A nanobody against a bacterial DUF3024 domain protein

The starting design is a nanobody that lies across the strands and an adjoining helix of its target, a bacterial DUF3024 domain-containing protein. All structures and changes in binding described here come from computation, not experiment.

Target sequence: MPPDVRDQVKLVCKVVGNRVTLSECRPYYNDPSSWSEMPIAQFEYSASAKVWSLYAYDRNDKRKSYSKGPLEQLIQEVDKDATGIFWG

Starting nanobody: QVQLQESGGGLVQPGGSLRLSCAASGSLDGHLIVGWYRQVPGKERELVATILSLGRTSFADSARGRFTISRGNAKNTVYLQMNNLKPEDTAVYYCWSILLSDGILQTWGQGTQVTVSS

Predicted structure:
């Protein structure tokens, strides 16, 4: 069986308040019934300022401010990943 | 505000194929993620496949290698192509999305039944 079939990950989103977190879920190599969840990006809406913020995560899973701006631009920043911070 | 409508479910023999459609009532441009979940009665919904706004996809292990997910940009529709169907794929399939606009809106469709029977 090709190794690439076994390496696919699940992408999930969790919504809490004005925040949505995009995460990768992978089965643990030696315990496939357990799943790791690694945050990739978070979008946060400020209702008072009426602005969207995009956060990334560092290698220690600490949330870091990444960008603010028009929502369409922020979504594209995650997909393009010019810096490599979202998808590695 | 946004509605999701599934179609394409039905009865199929093992080994057969179905293509599910999820039509959004508005533009998909603000949808961060669109996906498919399925539910067998008495069990929780489980993720099947997702697609991000610019085309990155993911699949549950049960779907890997048999299902594909795609976007029809001009039609505001997401498709789940299901091949080599098995009796254990029998479930109600729900379209799901996260829309970002002046807030965060999580939306579910009404579901479409898929039945795989010998």
């Amino acid at each position: 069986m090709p190794p690439d079939v076994r390496d696919q990950v699940k992408l999930v989103c969790k919504v809490v308040g004005n925040r949505v977190t995009l995460s990768e879920c992978r089965p643990y190599y030696n315990d496939p019934s357990s799943w790791s969840e690694m945050p990739i990006a978070q979008f946060e809406y400020s209702a008072s300022a009426k602005v969207w913020s995009l956060y990334a995560y560092d290698r220690n899973d600490k949330r870091k401010s990444y960008s603010k701006g028009p929502l369409e631009q922020l979504i594209q920043e995650v997909d393009k990943d010019a810096t490599g911070i979202f998808w590695g | 505000q946004v509605q999701l409508q599934e179609s394409g479910g039905g009865l199929v023999q093992p080994g057969g194929s179905l293509r599910l459609s999820c039509a959004a009532s508005g533009s998909l441009d603000g949808h961060l993620i669109v996906g498919w979940y399925r539910q067998v009665p008495g069990k929780e919904r489980e993720l099947v496949a997702t697609i991000l706004s610019l085309g990155r996809t993911s699949f549950a292990d049960s779907a890997r290698g048999r299902f594909t997910i795609s976007r029809g940009n001009a039609k505001n529709t997401v498709y789940l192509q299901m091949n080599n169907l098995k009796p254990e794929d029998t479930a109600v399939y729900y379209c799901w999305s996260i829309l970002l606009s002046d807030g965060i809106l999580q939306t579910w469709g009404q579901g479409t039944q898929v039945t795989v029977s010998s």

Residues are numbered consecutively along each chain, not by an antibody scheme. In the binder's CDR1, Leu32 rests on target Val20 and Phe43. In CDR2, Leu52 and Arg56 meet target Leu11 and Trp87, while Leu54 reaches the helix at Asp79. In CDR3, Leu100 and Ile104 cover a largely hydrophobic patch around target Val20 and Trp52. Each trial mutates the best design so far, called the template.

Trial 1 changes leucine 54 to histidine and serine 58 to isoleucine, and the modelled interface deteriorates sharply. Binder Ser58 lay against target Lys10 and Leu11, hydrogen-bonding to the Leu11 backbone. Isoleucine is bulkier and has no hydroxyl, but the variant has no reliable placement, and neither mutation can be singled out.

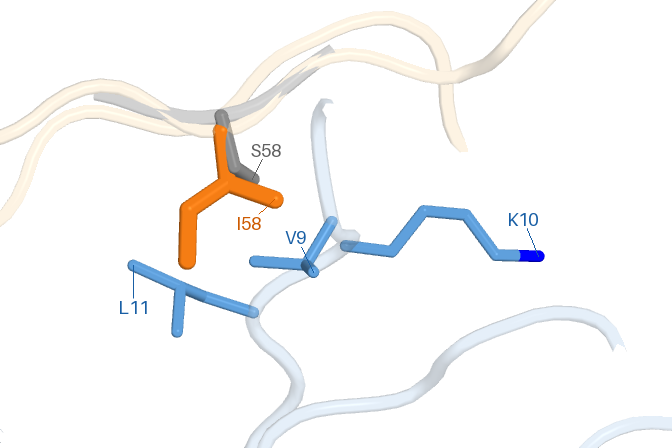
Serine 58 to isoleucine near target Val9, Lys10 and Leu11, with the variant laid onto the earlier pose, the old side chain gray, the new one orange and target residues blue. Here and below, any dashes link polar atoms that lie close in one sampled model; the description keeps to bonds found in a majority of the models.

Trial 2 combines leucine 54 to arginine with serine 58 to asparagine. Predicted affinity is much lower. Asparagine can form hydrogen bonds as serine does, but needs more room beside the target's Leu11 strand. With the docking uncertain, this remains only a possible cause.

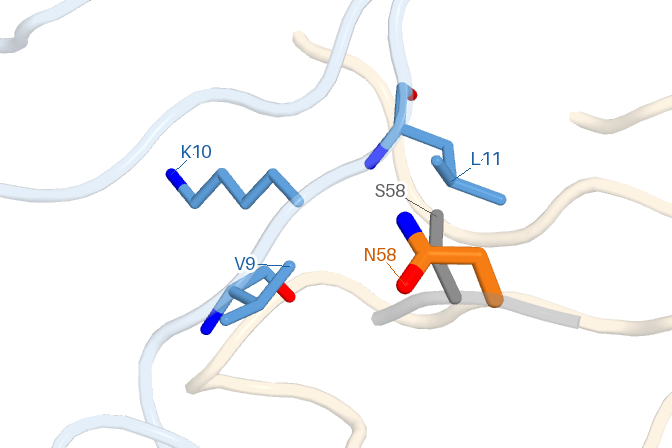
Serine 58 to asparagine beside target Val9, Lys10 and Leu11.

With tryptophan 96 to leucine and glycine 103 to valine, the design in trial 3 is predicted to bind far more weakly. Binder Trp96 covered target Cys13, and Gly103 grazed target Tyr45 and Trp52. Removing a broad ring or stiffening the loop could each be costly, and no dependable pose emerges to distinguish them.

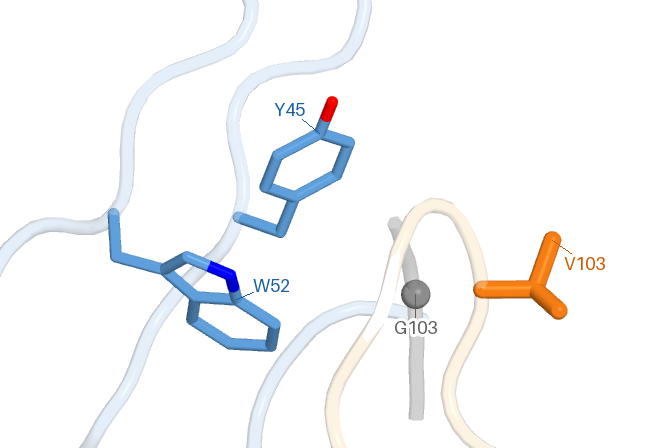
Glycine 103 to valine near target Tyr45 and Trp52.

Trial 4 makes serine 53 to isoleucine and arginine 56 to leucine, and predicted affinity is lower. Binder Ile53 packs on target Ile75, which serine only brushed. Binder Leu56 keeps target Leu11 and finds Met1 and Arg6, but both it and binder Leu52 lose target Trp87. The new hydrophobic contacts apparently do not make up for the losses.

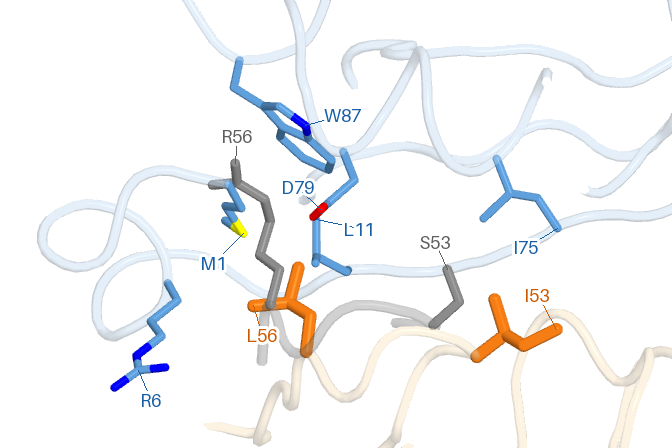
Arginine 56 to leucine and serine 53 to isoleucine among target Met1, Arg6, Leu11, Ile75, Asp79 and Trp87.

Trial 5 changes leucine 54 to arginine alone, and the modelled interface improves. Leucine offered only a hydrocarbon surface to target Asp79. Arginine keeps that contact and adds a salt bridge to target Glu72, so positive charge appears to suit this acidic helix. The result also points to binder Asn58 as the likely liability in trial 2. The variant with Arg54 becomes the template.

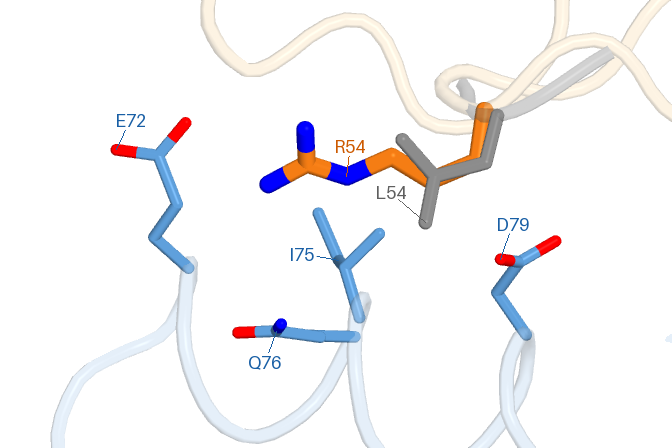
Leucine 54 to arginine beside target Glu72, Ile75, Gln76 and Asp79.

In trial 6, leucine 100 to tyrosine gives a much lower predicted affinity. Binder Leu100 sat among target Val20, Phe43, Trp52 and Leu71. A longer, rigid ring with a polar tip may not fit that hydrophobic recess, though the variant cannot be positioned with confidence.

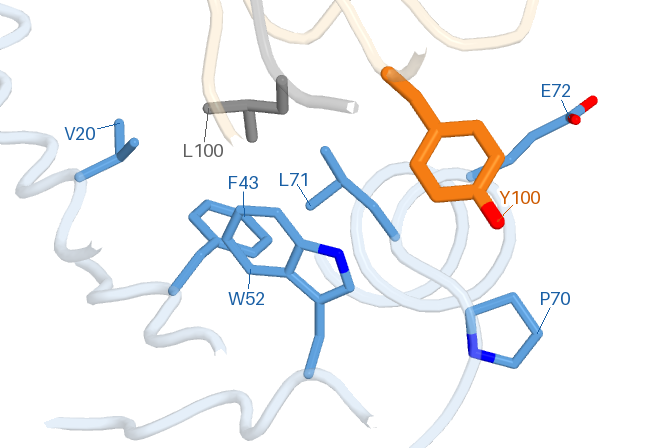
Leucine 100 to tyrosine among target Val20, Phe43, Trp52, Pro70, Leu71 and Glu72.

Trial 7 mutates phenylalanine 59 to tyrosine, and the design is predicted to bind more weakly. Either ring only skims target Val9 and Lys10, so the added hydroxyl gains no evident partner. Binder Leu47 loses target Lys10, which suggests a small shift in the neighboring framework.

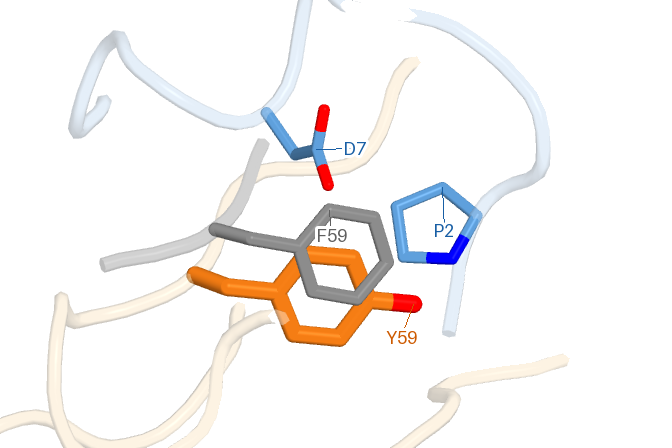
Phenylalanine 59 to tyrosine, with target Pro2 and Asp7.

Trial 8 pairs threonine 50 to isoleucine with phenylalanine 59 to valine. The modelled interface deteriorates greatly. Binder Ile50 packs on target Leu11 but lacks the hydroxyl with which threonine bonded to its backbone, and binder Val59 hardly reaches target Lys10. Binder Leu47, Leu52 and Arg56 also lose contacts, so the pair seems to loosen this whole side of the interface.

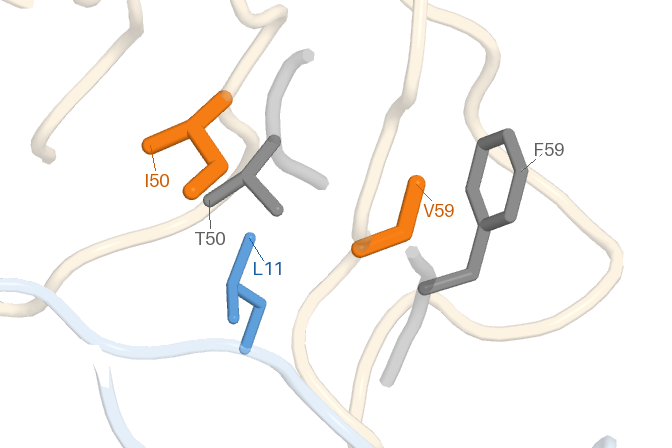
Threonine 50 to isoleucine and phenylalanine 59 to valine, with target Leu11.

After serine 101 to tyrosine in trial 9, predicted affinity is far lower. The binder's hydrogen bond to target Trp52 survives, since it comes from the main chain. The contacts do not explain the loss.

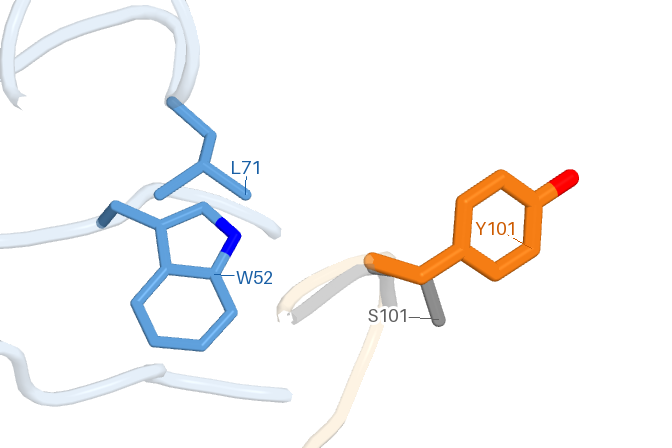
Serine 101 to tyrosine near target Trp52 and Leu71.

Trial 10 takes glycine 103 to valine by itself, and the design is predicted to bind much more weakly. The light touch on target Tyr45 and Trp52 gives way to no persistent contact. Glycine permits backbone angles that valine resists, so it may be needed to shape CDR3. This mutation could have sufficed for the loss in trial 3.

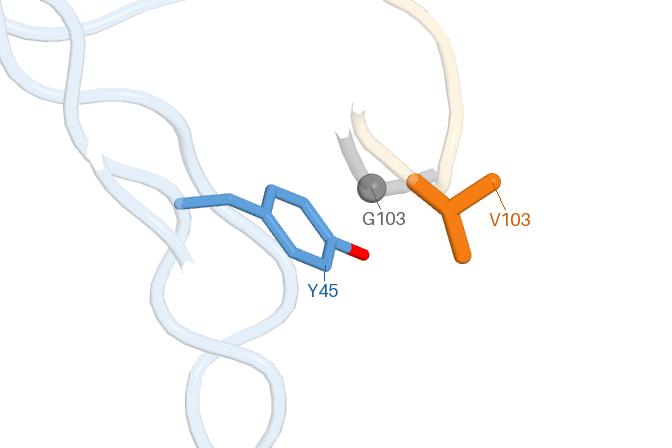
Glycine 103 to valine beside target Tyr45.

Trial 11 changes aspartate 102 to glycine, and the modelled interface deteriorates severely, leaving no trustworthy pose. Binder Asp102 made only glancing contact with target Tyr45. Its value may lie in steadying the loop, which another glycine would make more flexible.

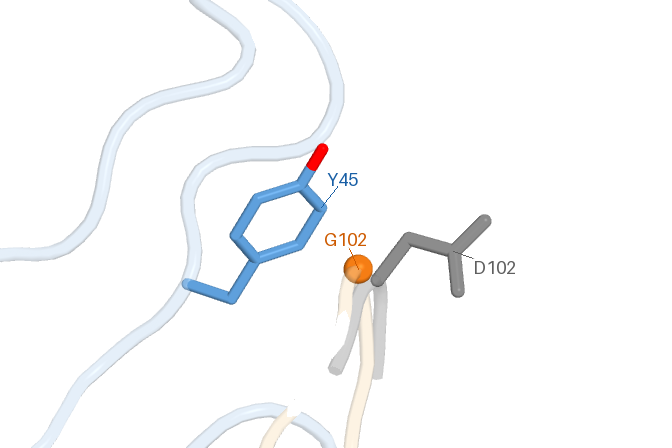
Aspartate 102 to glycine near target Tyr45.

Threonine 50 to tryptophan, in trial 12, makes predicted affinity much lower. Tryptophan still hydrogen-bonds to the backbone of target Leu11 and also packs against that residue. However, binder Leu32, Leu47 and Leu52 lose target Val20, Lys10 and Leu11 respectively. The large ring probably props the surfaces apart.

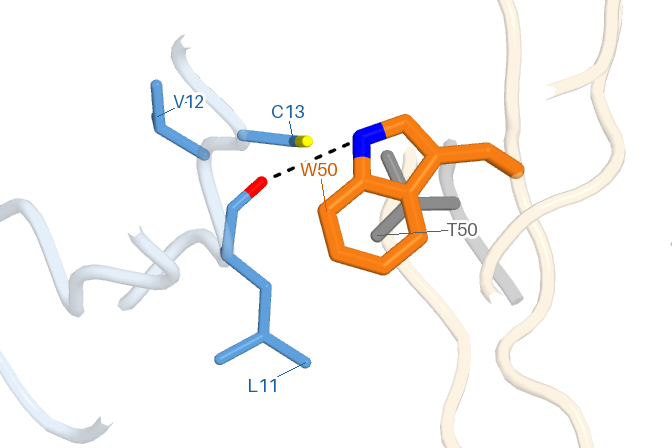
Threonine 50 to tryptophan beside target Leu11, Val12 and Cys13.

Trial 13 combines serine 53 to glycine with arginine 56 to lysine, and the design is predicted to bind far more weakly. The mutated positions keep their contacts, but binder Leu52 leaves target Leu11 and binder Arg54 no longer packs on target Asp79. Either mutation might have unsettled CDR2, even though its charge is preserved.

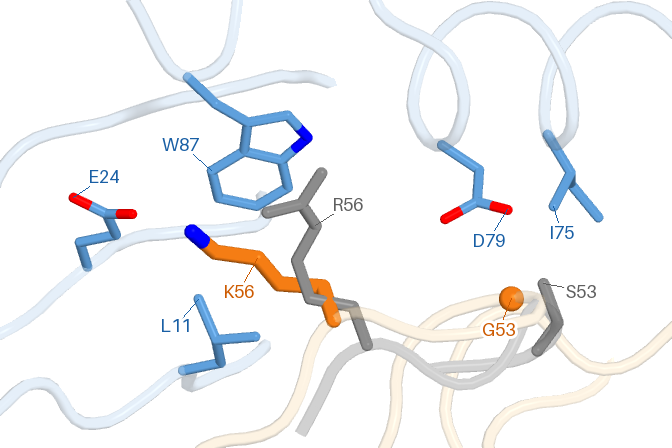
Arginine 56 to lysine and serine 53 to glycine among target Leu11, Glu24, Ile75, Asp79 and Trp87.

In trial 14, leucine 32 to methionine causes the modelled interface to deteriorate markedly. Binder Leu32 touched target Cys13, Val20 and Phe43. Methionine is similarly hydrophobic, and without a credible pose the size of the loss is unexplained.

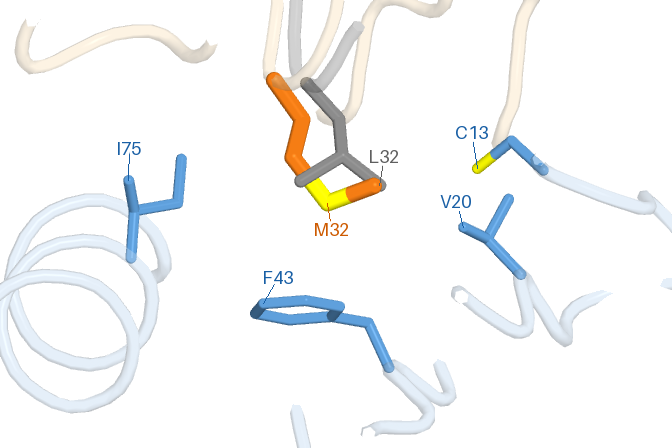
Leucine 32 to methionine near target Cys13, Val20, Phe43 and Ile75.

Trial 15 mutates serine 101 to methionine, and predicted affinity is lower. The main-chain bond to target Trp52 persists and binder Asp102 gains a hydrogen bond to target Tyr45, but binder Arg56, Arg64 and Ile98 lose packing. Together with the tyrosine result, this suggests that position 101 favors a small side chain.

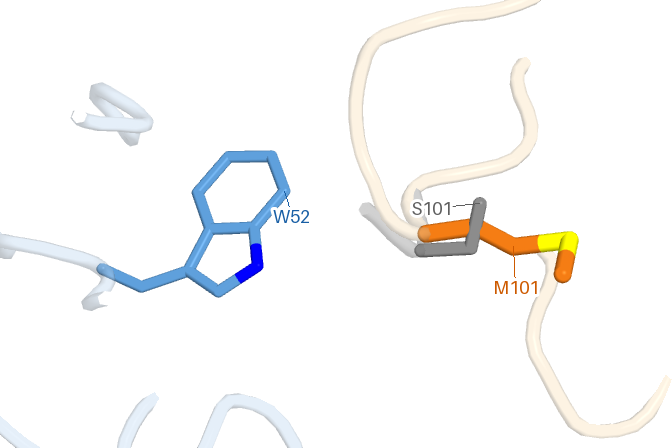
Serine 101 to methionine beside target Trp52.

With serine 58 to proline in trial 16, the design is predicted to bind more weakly. Proline gives up serine's contacts with target Lys10 and Leu11. Binder Phe59 gains target Trp87, while binder Leu52 loses target Leu22 and Arg56 loses Leu11. The rigid ring may distort the binder's strand.

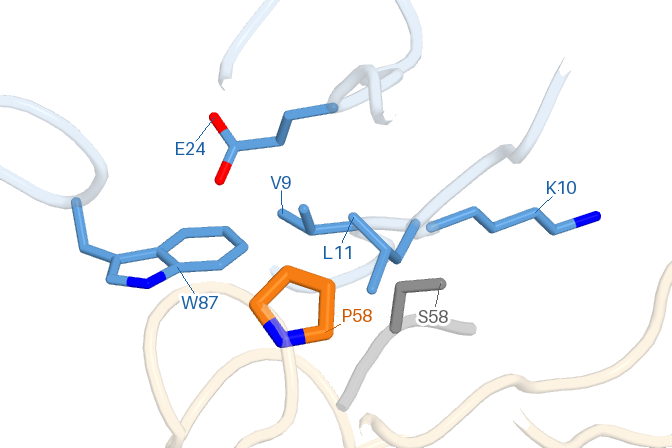
Serine 58 to proline, with the old binder laid onto the new pose, near target Val9, Lys10, Leu11, Glu24 and Trp87.

Trial 17 changes serine 58 to glycine, and predicted affinity is higher. Glycine also gives up serine's hydrogen bond and only brushes the target. Its neighbor, binder Phe59, now packs on target Gln8 and forms backbone-to-backbone hydrogen bonds with Gln8 and Lys10. Removing the side chain seems to let the main chains pair, which would also fit the losses with larger residues here. The template now carries Arg54 and Gly58.

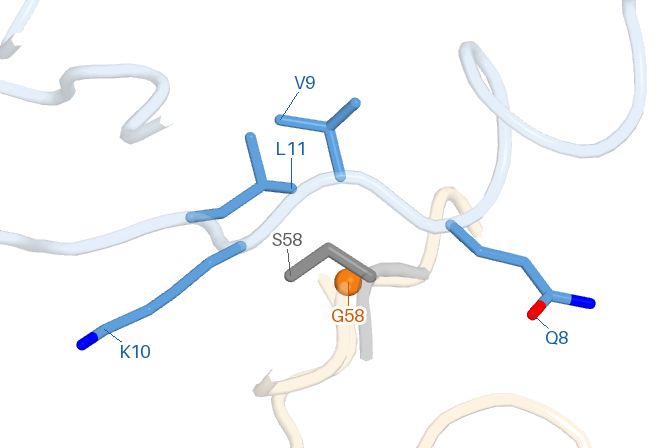
Serine 58 to glycine beside target Gln8, Val9, Lys10 and Leu11.

Trial 18 makes leucine 32 to phenylalanine, and predicted affinity is essentially unchanged. The ring keeps target Phe43 and trades Val20 for Cys13 and Ile75. Binder Arg54 gains a salt bridge to target Asp79, but binder Phe59 and Ile98 lose packing. Gains and losses appear to cancel, and the template is retained.

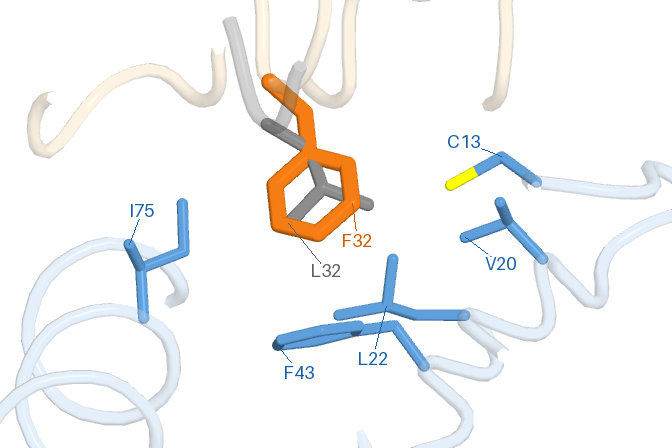
Leucine 32 to phenylalanine among target Cys13, Val20, Leu22, Phe43 and Ile75.

Trial 19 pairs leucine 32 to asparagine with serine 53 to valine, and the design is predicted to bind more tightly. Binder Asn32 has no lasting target contact, giving up Val20 and Phe43, while binder Val53 packs on target Ile75. Binder His31 settles on target Leu71 and Ile75, and Thr50 regains its bond to the target's Leu11 backbone. Better coverage of the helix may outweigh the lost strand contacts, although neither mutation can be credited alone. Both are kept.

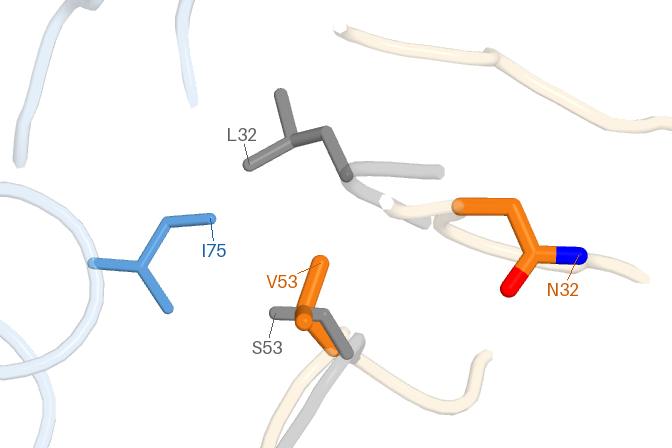
Leucine 32 to asparagine and serine 53 to valine near target Ile75, with the old binder laid onto the new pose.

This design, carrying Asn32, Val53, Arg54 and Gly58, is the best overall. Its interface is modelled with confidence, and its predicted affinity is far higher than at the start.

Final nanobody: QVQLQESGGGLVQPGGSLRLSCAASGSLDGHNIVGWYRQVPGKERELVATILVRGRTGFADSARGRFTISRGNAKNTVYLQMNNLKPEDTAVYYCWSILLSDGILQTWGQGTQVTVSS

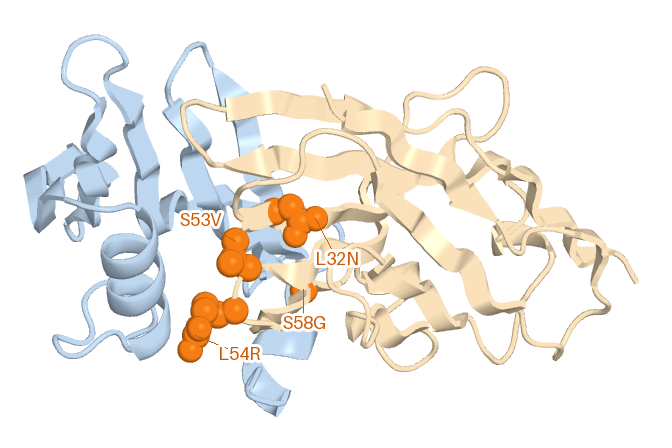
The final complex, with the target pale blue, the binder pale orange and side chains that differ from the start as orange spheres.

The predictions favor a binder that holds three parts of this target. Along the target's Gln8 to Leu11 stretch, they favor close main-chain contact: glycine at binder position 58, Phe59 pairing with the backbone of target Val9 and Lys10, and a small hydrogen-bonding threonine at 50. Beside these, binder Leu52 and Arg56 cover target Trp87. On the helix, they favor arginine at binder position 54, within reach of target Glu72 or Asp79, and the best design covers target Ile75 with His31 and Val53. On the hydrophobic patch around target Trp52, they favor keeping the aliphatic Leu100 and Ile104, with Ser101, Asp102 and Gly103 intact between them.

Changes to avoid, on these predictions, are added bulk at binder positions 50, 58, 100, 101 and 103, tyrosine at 59, glycine at 102 and methionine at 32. An extra contact at a mutated residue tends to be worth little when its neighbors lose theirs.